The site on this STAS domain-containing protein from Geobacteraceae posed a mixed chemical problem. Its helices presented leucines, alanines and a valine among histidines, arginines and acidic residues, so an antibody Fv had to cover nonpolar surface while accommodating charges of both signs. Every structure and outcome here was computed, and nothing was measured.

Target sequence: MTEIVFVNDNHITFQGSCSREEAAELHRALVCRLTELVERKAEQAELDLRQVDRIDACGCQLLALFLEDLRRHGITPAACQLGPELAAQVSLLGFSETFSVLPSL

Starting Fv: VH: QVQLVQSGAEVKKPGSSVKVSCKASGGLSSNSEVSWVRQAPGQGLEWMGGIFLRLDITNYAQKFQGRVTITADESTSTAYMELSSLRSEDTAVYYCARNDITDPSVFFWGQGTLVTVSS VL: DIQMTQSPSSLSASVGDRVTITCRASQSVSSALNWYQQKPGKAPKLLIYAASSLQSGVPSRFSGSGSGTDFTLTISSLQPEDFATYYCQQQDYDPPTFGQGTKVEIK

Predicted starting complex, target first:
């Protein structure tokens, strides 16, 4: 089984689906990755969602909580990399501000 | 200070249901996760399922899917596990455990609840 | 489900001994591996989380190491209160699964 969230240095890579159907698995993965980043005293993190193929409101809420938890531990979300299709889905769901930590140049 | 206090021991007949409670005396936060783990006499630990309170995300081990229901009431700081269609092999000590996704050092177990299923 | 296999299933040791318990996952679980201690009639107690992080209040004679599939719990100098059963648990994948346990007994 391939990890759906993994960390290399402070680069957090997401893959697969971030939706209600996978929410329990995504939540568990996020808790584990947060714990790893906190224990090694990371100061910044970059989120890479370019390999995520689908997101819904539940997925957005989980990721929003994850971003809030990073900040609560003093870990600055320095960038969130969304593919254009995912960025459109996020905007349609009303979560553009959450991920505007941003962008893309 | 957080303690998890579970409801008392129960004796049940096959085919019935049991509902075990788990109260967090220091409260449950929105970032709390409560898991249920059981241990049959002389056996190891078996994860049954869990709930993440903030988004009401539940997950159940496939073995218990359809028989187990896990809920939480944030206003009373109490989580519940209900297991239906009880069998003698469901005789076990049932534990709740709590972690908090914002603080990995927050981890507590309840004292356990013995459920005995016999005719 | 990810199978967690502990070795040995039981061992006998004397106070002061160095004790090593291993845990192997059927596939990589990264560092998402916990170690618990359980004494008869008691709830489990978390010793190590994230493979190597010592839980608050746990004596420094306990240590954890490993990542991926192979993990080790070490007790550097066994004390009388350390005779118990020890379980590993992976939390990287649903369902989080436990090893079968390792009973540490008085020699």
């Amino acid at each position: 089984m391939t990890e759906i969230v993994f960390v290399n240095d402070n680069h957090i890579t997401f893959q697969g689906s971030c939706s209600r159907e996978e929410a329990a698995e995504l939540h568990r993965a996020l808790v584990c990755r947060l714990t790893e980043l906190v224990e090694r005293k990371a100061e910044q993190a970059e989120l890479d969602l370019r390999q995520v193929d689908r997101i819904d409101a539940c997925g957005c809420q989980l990721l929003a909580l994850f971003l809030e938890d990073l900040r609560r531990h003093g870990i600055t979300p320095a960038a969130c990399q969304l593919g254009p299709e995912l960025a459109a889905q996020v905007s349609l769901l009303g979560f553009s501000e959450t991920f505007s930590v941003l962008p893309s140049l | 200070q957080v303690q998890l206090v579970q409801s008392g021991a129960e004796v049940k007949k096959p085919g019935s249901s049991v509902k075990v409670s788990c109260k967090a005396s220091g409260g449950l936060s929105s970032n709390s996760e409560v898991s249920w783990v059981r241990q049959a006499p002389g056996q190891g630990l078996e994860w049954m399922g869990g709930i993440f309170l903030r988004l009401d995300i539940t997950n159940y081990a496939q073995k218990f899917q359809g028989r187990v229901t896990i809920t939480a009431d944030e206003s009373t700081s109490t989580a519940y596990m209900e297991l239906s269609s009880l069998r003698s092999e469901d005789t076990a000590v049932y534990y709740c455990a709590r972690n908090d996704i914002t603080d990995p050092s927050v981890f507590f177990w309840g004292q356990g609840t013995l459920v005995t299923v016999s005719s | 489900d990810i199978q967690m296999t502990q070795s040995p299933s039981s061992l006998s040791a004397s106070v002061g001994d160095r004790v090593t318990i291993t845990c192997r996952a059927s596939q990589s679980v990264s560092s998402a591996l916990n170690w618990y201690q359980q004494k008869p009639g008691k709830a489990p107690k978390l010793l190590i989380y994230a493979a190597s992080s010592l839980q608050s209040g746990v004596p420094s004679r306990f240590s954890g190491s490993g990542s991926g599939t192979d993990f080790t719990l070490t007790i550097s100098s066994l004390q009388p209160e350390d005779f118990a059963t020890y379980y590993c648990q992976q939390q990287d994948y649903d369902p989080p699964t436990f090893g079968q346990g390792t009973k540490v007994e008085i020699k």

Numbering runs sequentially along each chain. Residues marked heavy-chain or light-chain belong to the antibody. Each step was compared with the reference, the best design up to that point, beginning with the starting Fv.

## Step 1: heavy-chain L55S

Heavy-chain L55S ranked level with the reference and was not kept. The CDR-H2 leucine had rested against target Q61, L62 and L65, whereas serine hydrogen-bonded to target H27. Among other shifts, salt bridges appeared from heavy-chain E33 to target R28 and from heavy-chain R54 to target D69. The new polar contacts may have offset the lost packing.

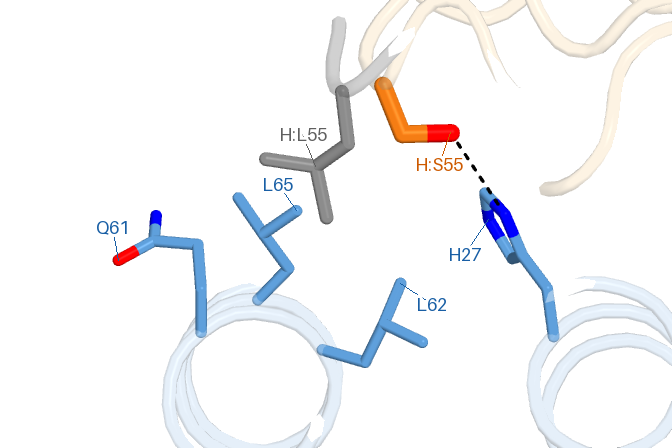
Heavy-chain L55S near target H27, Q61, L62 and L65, with the old side chain gray, the new one orange and target residues blue. Dashes in these pictures mark polar contacts in a single prediction; only those that persist from model to model count as bonds in the text.

## Step 2: heavy-chain P104I + light-chain S53E

Heavy-chain P104I + light-chain S53E was predicted to destabilize the complex severely, and the pair was dropped. The CDR-H3 proline had packed against target T35, and the CDR-L2 serine had hydrogen-bonded to target E39. The variant could not be placed reliably. Removing proline could have loosened the loop, and glutamate could have repelled E39, but neither effect was isolated.

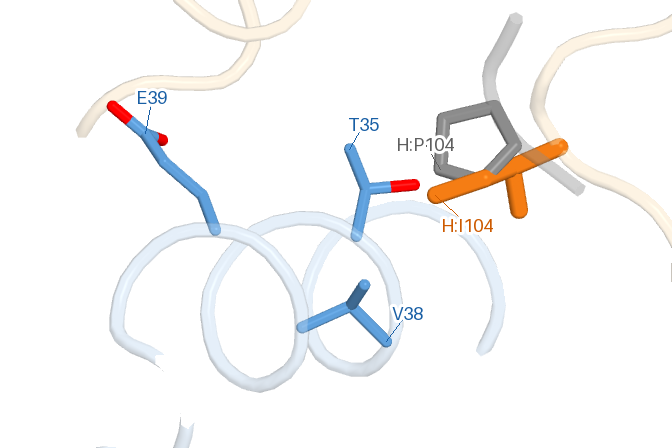
Heavy-chain P104I beside target T35, V38 and E39.

## Step 3: heavy-chain T102L

Heavy-chain T102L gave a predicted gain and became the reference. In CDR-H3, threonine had offered a backbone hydrogen bond to target H73. Leucine preserved it and added packing against target D69, R72 and H73. Even charged and polar residues have carbon surfaces, which the longer side chain probably covered better.

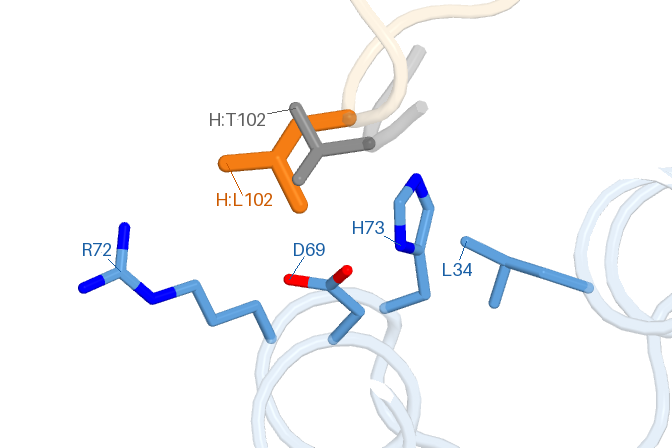
Heavy-chain T102L among target L34, D69, R72 and H73.

## Step 4: light-chain D92N

Light-chain D92N scored above the reference and was carried forward with heavy-chain T102L. The CDR-L3 aspartate had formed a salt bridge with target R33, while asparagine hydrogen-bonded to both R33 and target E3. An amide can donate as well as accept hydrogen bonds, which likely suited a spot bordered by opposite charges.

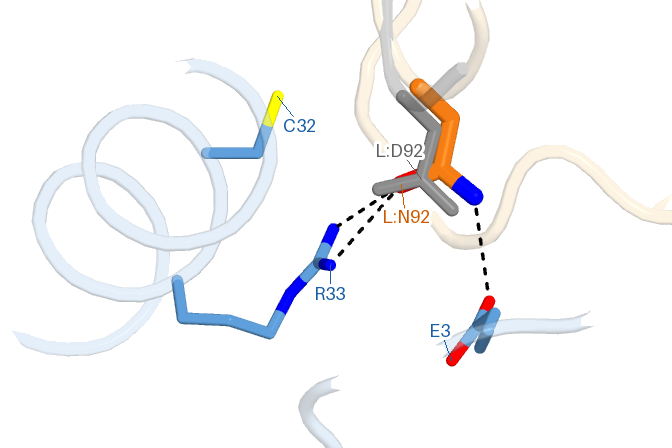
Light-chain D92N with target E3, C32 and R33.

## Step 5: light-chain D94L

With light-chain D94L the ranking hardly moved, so the reference stood. This CDR-L3 aspartate had lain against target R28 and formed a salt bridge with it. Leucine instead packed against target A24, E25 and R28. Broader nonpolar contact apparently made up for the missing ion pair.

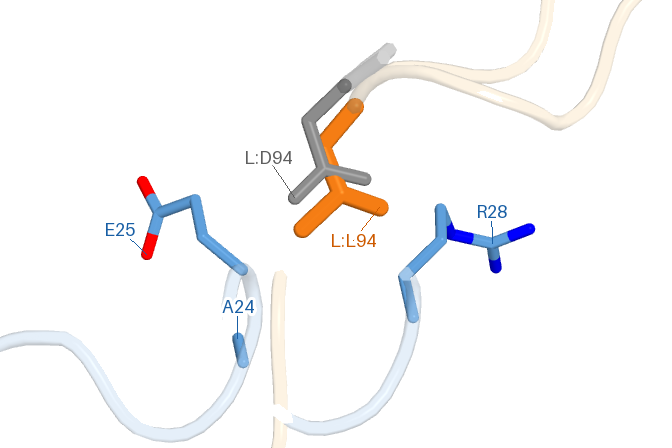
Light-chain D94L next to target A24, E25 and R28.

## Step 6: heavy-chain L55F

Heavy-chain L55F brought a large predicted loss and was discarded. Phenylalanine contacted target Q61 and L62, as leucine had, and added a backbone hydrogen bond to target R20. Elsewhere, light-chain Y49 and S53 stopped packing against target E39. The rigid ring may have disturbed how the Fv sat, though these contacts did not explain so large a drop.

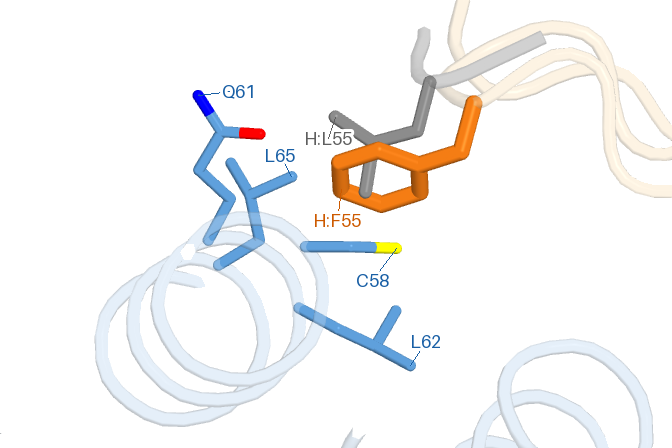
Heavy-chain L55F facing target C58, Q61, L62 and L65.

## Step 7: heavy-chain L55M

Heavy-chain L55M scored on a par with the reference, and leucine stayed. Methionine extended the packing from target Q61 and L62 to C58 and L65 as well, without predicted benefit. Taken with serine and phenylalanine, this suggested a position that tolerated small or flexible side chains but not a bulky ring.

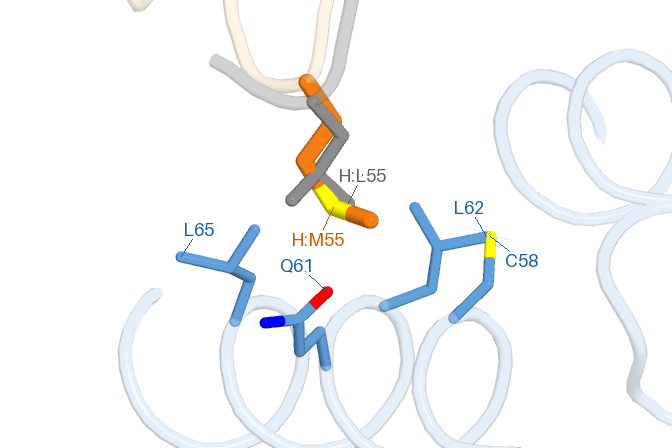
Heavy-chain L55M alongside target C58, Q61, L62 and L65.

## Step 8: light-chain A32G

Light-chain A32G ranked far worse and was rejected. The CDR-L1 alanine had sat against target C32, and with glycine no dependable binding arrangement emerged. Deleting the methyl group removes a small nonpolar contact and frees the backbone, and either effect could have mattered.

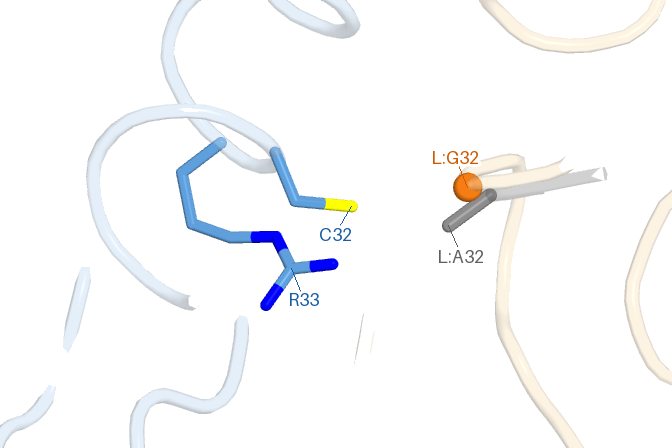
Light-chain A32G near target C32 and R33.

## Step 9: light-chain S30K + Y93A

Light-chain S30K + Y93A scored far below the reference, and neither mutation was kept. In CDR-L1, serine had hydrogen-bonded to target E36. Lysine instead packed against target E3 and R33, forming a salt bridge with E3 but bringing its positive charge close to the arginine.

In CDR-L3, tyrosine had covered target M1 and E3, whereas alanine only grazed target R28. Light-chain S53 also lost its packing against target E39. Repulsion and lost aromatic contact were both plausible causes.

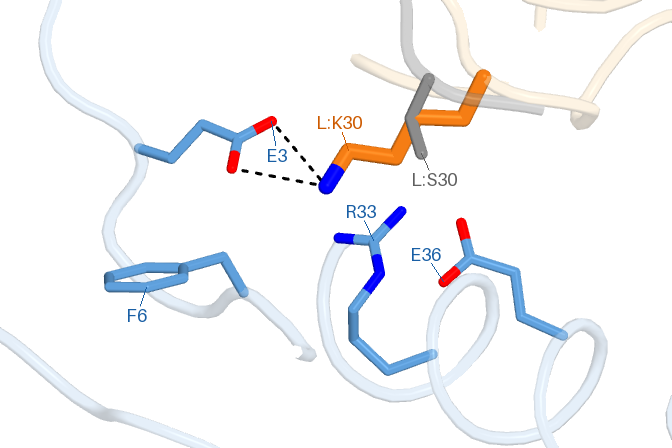
Light-chain S30K with target E3, F6, R33 and E36.

## Step 10: heavy-chain I57Y + L102I

A large predicted loss followed heavy-chain I57Y + L102I, leaving the reference unchanged. The CDR-H2 isoleucine had packed against target A23, A24 and L62. The CDR-H3 leucine had packed against target D69 and R72, with its backbone bonded to H73. The modelled placement of the variant was too uncertain to interpret. Tyrosine might have crowded the alanines, or isoleucine, which branches nearer the backbone, might have fitted position 102 poorly.

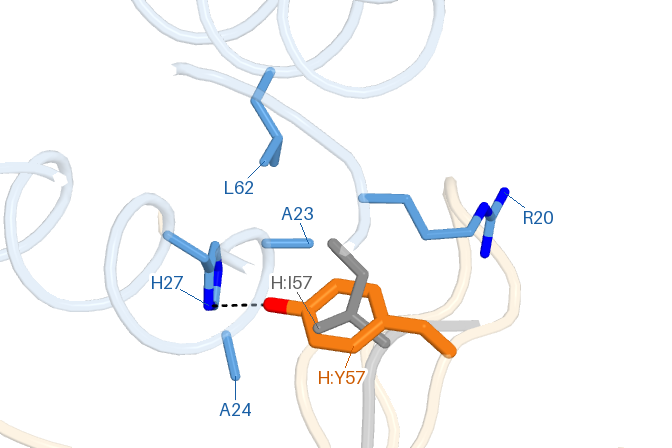
Heavy-chain I57Y among target R20, A23, A24, H27 and L62.

## Step 11: light-chain S31F

Light-chain S31F made no appreciable difference to the ranking and was not adopted. The CDR-L1 serine had only brushed target E36, while phenylalanine packed against it. There was evidently room for a ring, but probably little to gain from laying one against that glutamate.

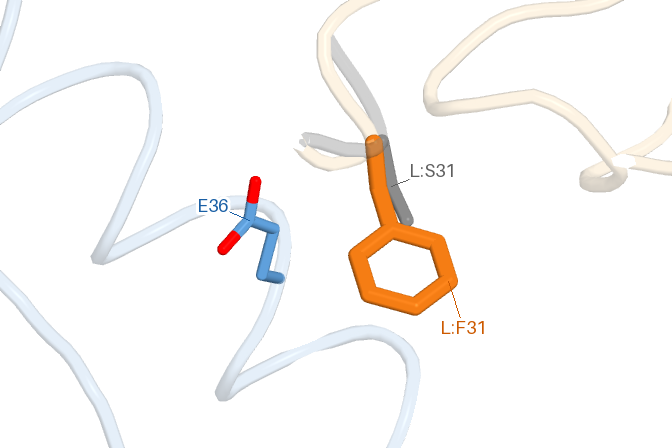
Light-chain S31F beside target E36.

## Step 12: heavy-chain R54Y + I57Y

Heavy-chain R54Y + I57Y was predicted to destabilize the complex sharply and was set aside. These CDR-H2 residues had packed against the target, arginine on L65 and isoleucine on A23, A24 and L62. The variant had no trustworthy docked position. Recurrence made I57Y a suspect, but it was never tested alone, and removing an arginine near acidic target residues could also have hurt.

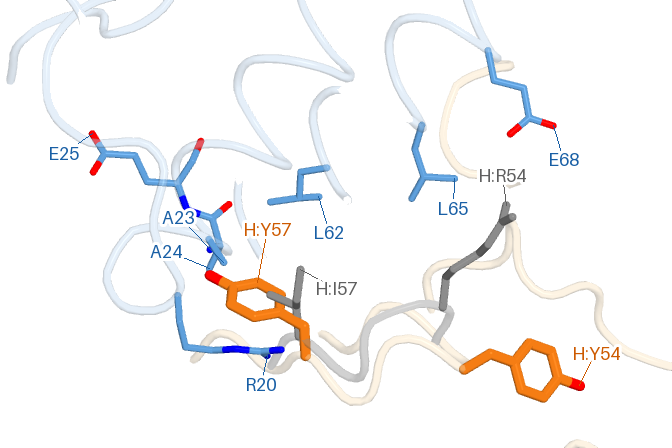
Heavy-chain R54Y + I57Y laid onto the earlier design's pose, with target R20, A23, A24, E25, L62, L65 and E68.

## Step 13: heavy-chain N59R

Heavy-chain N59R fell far below the reference and went no further. The CDR-H2 asparagine had packed against target A24, and the arginine variant yielded no reliable complex. A long, positive side chain may have been too big for that contact or been repelled by nearby target R28.

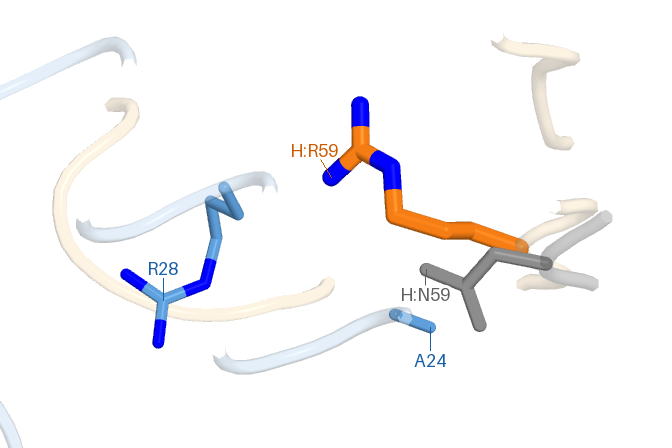
Heavy-chain N59R near target A24 and R28.

## Step 14: light-chain Y93V + D94Q

Light-chain Y93V + D94Q ranked much worse, so both CDR-L3 residues were left as they were. Tyrosine had packed against target M1 and E3, and aspartate had paired with target R28. The variant's position on the target remained unresolved. Because leucine had been tolerated at 94, losing the tyrosine seemed the likelier cause, although glutamine could have behaved differently.

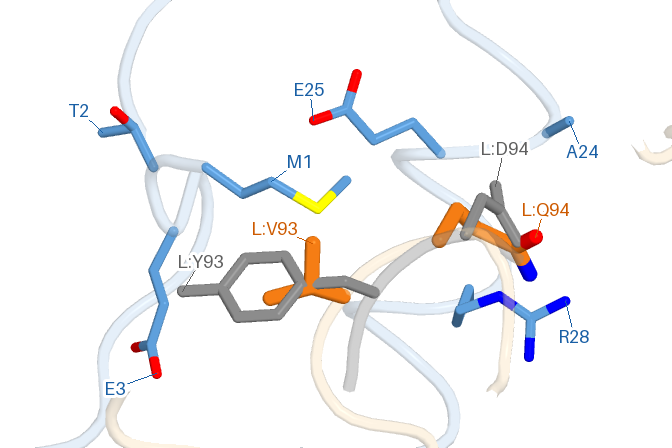
Light-chain Y93V + D94Q laid onto the earlier design's pose, with target M1, T2, E3, A24, E25 and R28.

## Step 15: heavy-chain L102F + light-chain A32G

Heavy-chain L102F + light-chain A32G produced a large predicted loss and was not retained. The Fv shifted on the target. Where leucine had contacted target D69, R72 and H73, phenylalanine lay among target H27, L30, L62, L65, F66 and D69, without the backbone bond to H73. Glycine made no stable contact in place of alanine's with target C32.

New hydrogen bonds formed to target R20, H27 and E39, but heavy-chain F52 left H27 and light-chain Y49 left E39. Since A32G had already scored far below the reference alone, the phenylalanine's own effect stayed unknown.

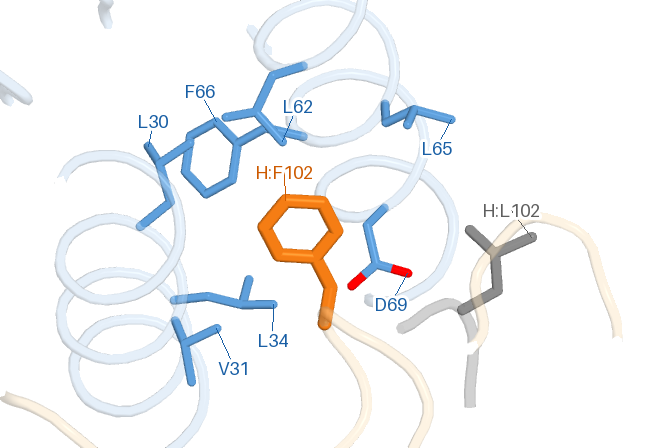
Heavy-chain L102F, with the old binder laid onto the new pose, among target L30, V31, L34, L62, L65, F66 and D69.

## Step 16: heavy-chain I101V + light-chain P96L

Heavy-chain I101V + light-chain P96L was predicted to stabilize the complex and became the new reference. In CDR-H3, valine kept isoleucine's contact with target V31 and added H27. In CDR-L3, leucine packed against target R28, as proline had.

Heavy-chain F52 also reached R28 and heavy-chain L102 packed against target H73. These changes came with heavy-chain R54 nearing the like-charged target R72, and with light-chain Y49 and S53 losing contacts to target E39. A closer fit around H27 and R28 may have outweighed those costs, but neither mutation could be credited separately.

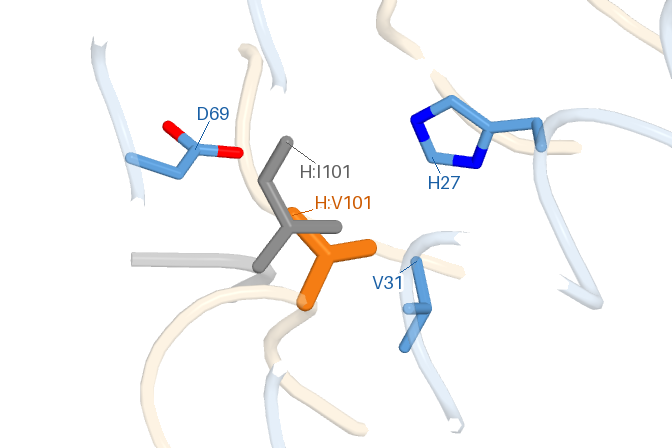
Heavy-chain I101V with target H27, V31 and D69.

## Step 17: heavy-chain I57L + light-chain D94L

Heavy-chain I57L + light-chain D94L scored about even with the reference and was not carried forward. At 57, leucine retained target A23 and H27 and exchanged A24 for L62. At 94, leucine replaced the salt bridge to target R28 with packing against A24 and R28. Heavy-chain E33 gained a hydrogen bond and packing with H27, while heavy-chain F52 and light-chain L96 lost R28. The exchanges appeared to cancel out.

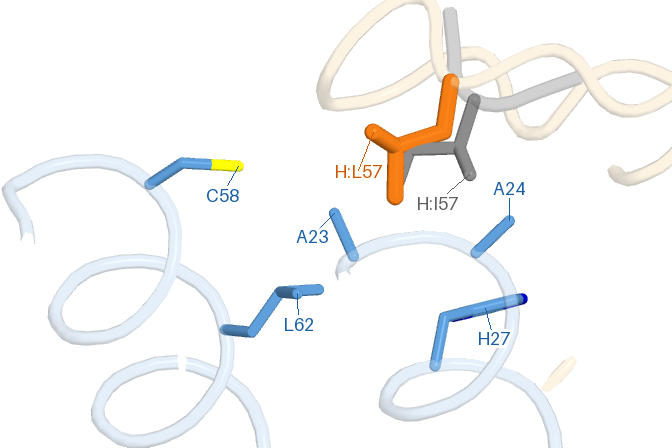
Heavy-chain I57L beside target A23, A24, H27, C58 and L62.

## The resulting design

The best design came from step 16 and carried heavy-chain I101V + T102L and light-chain D92N + P96L. It ranked far better than the start, and its interface was predicted with confidence.

Final Fv: VH: QVQLVQSGAEVKKPGSSVKVSCKASGGLSSNSEVSWVRQAPGQGLEWMGGIFLRLDITNYAQKFQGRVTITADESTSTAYMELSSLRSEDTAVYYCARNDVLDPSVFFWGQGTLVTVSS VL: DIQMTQSPSSLSASVGDRVTITCRASQSVSSALNWYQQKPGKAPKLLIYAASSLQSGVPSRFSGSGSGTDFTLTISSLQPEDFATYYCQQQNYDPLTFGQGTKVEIK

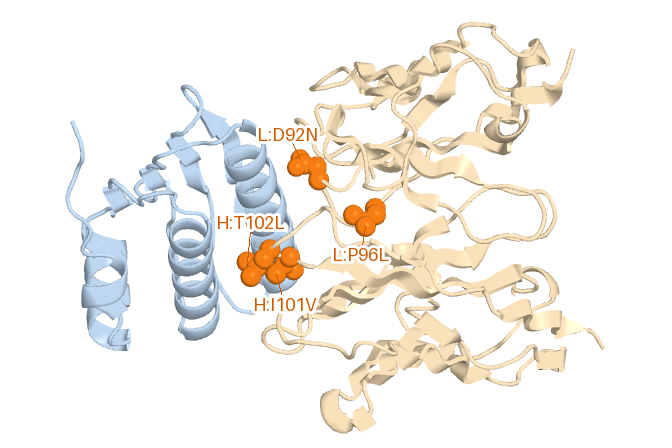
The final complex, with the target pale blue, the binder pale orange and side chains that differ from the start as orange spheres.

## What the predictions favored

The modelled interface centred on target H27 and R28. Heavy-chain F52, R54, I57 and V101 packed against H27. Heavy-chain F52 and light-chain L96 packed against R28, which also formed salt bridges with heavy-chain E33 and light-chain D94. Around this centre, heavy-chain P104 met target T35, heavy-chain R54 paired with target D69, and light-chain S30, S31 and S53 hydrogen-bonded to target E36 or E39.

The clearest preferences were for leucine at heavy-chain 102, against target D69 and H73, and a neutral amide at light-chain 92, beside target R33. Valine at heavy-chain 101 and leucine at light-chain 96 were favored as a pair. There was latitude at heavy-chain 55 for serine, leucine or methionine, at light-chain 94 for aspartate or leucine, and at light-chain 31 for serine or phenylalanine.

The predictions argued against phenylalanine at heavy-chain 55, arginine at heavy-chain 59 and glycine at light-chain 32. Less certainly, since the evidence came from paired mutations, they favored keeping an aliphatic residue at heavy-chain 57, proline at heavy-chain 104 and tyrosine at light-chain 93, and avoiding like charges next to target R33 or E39.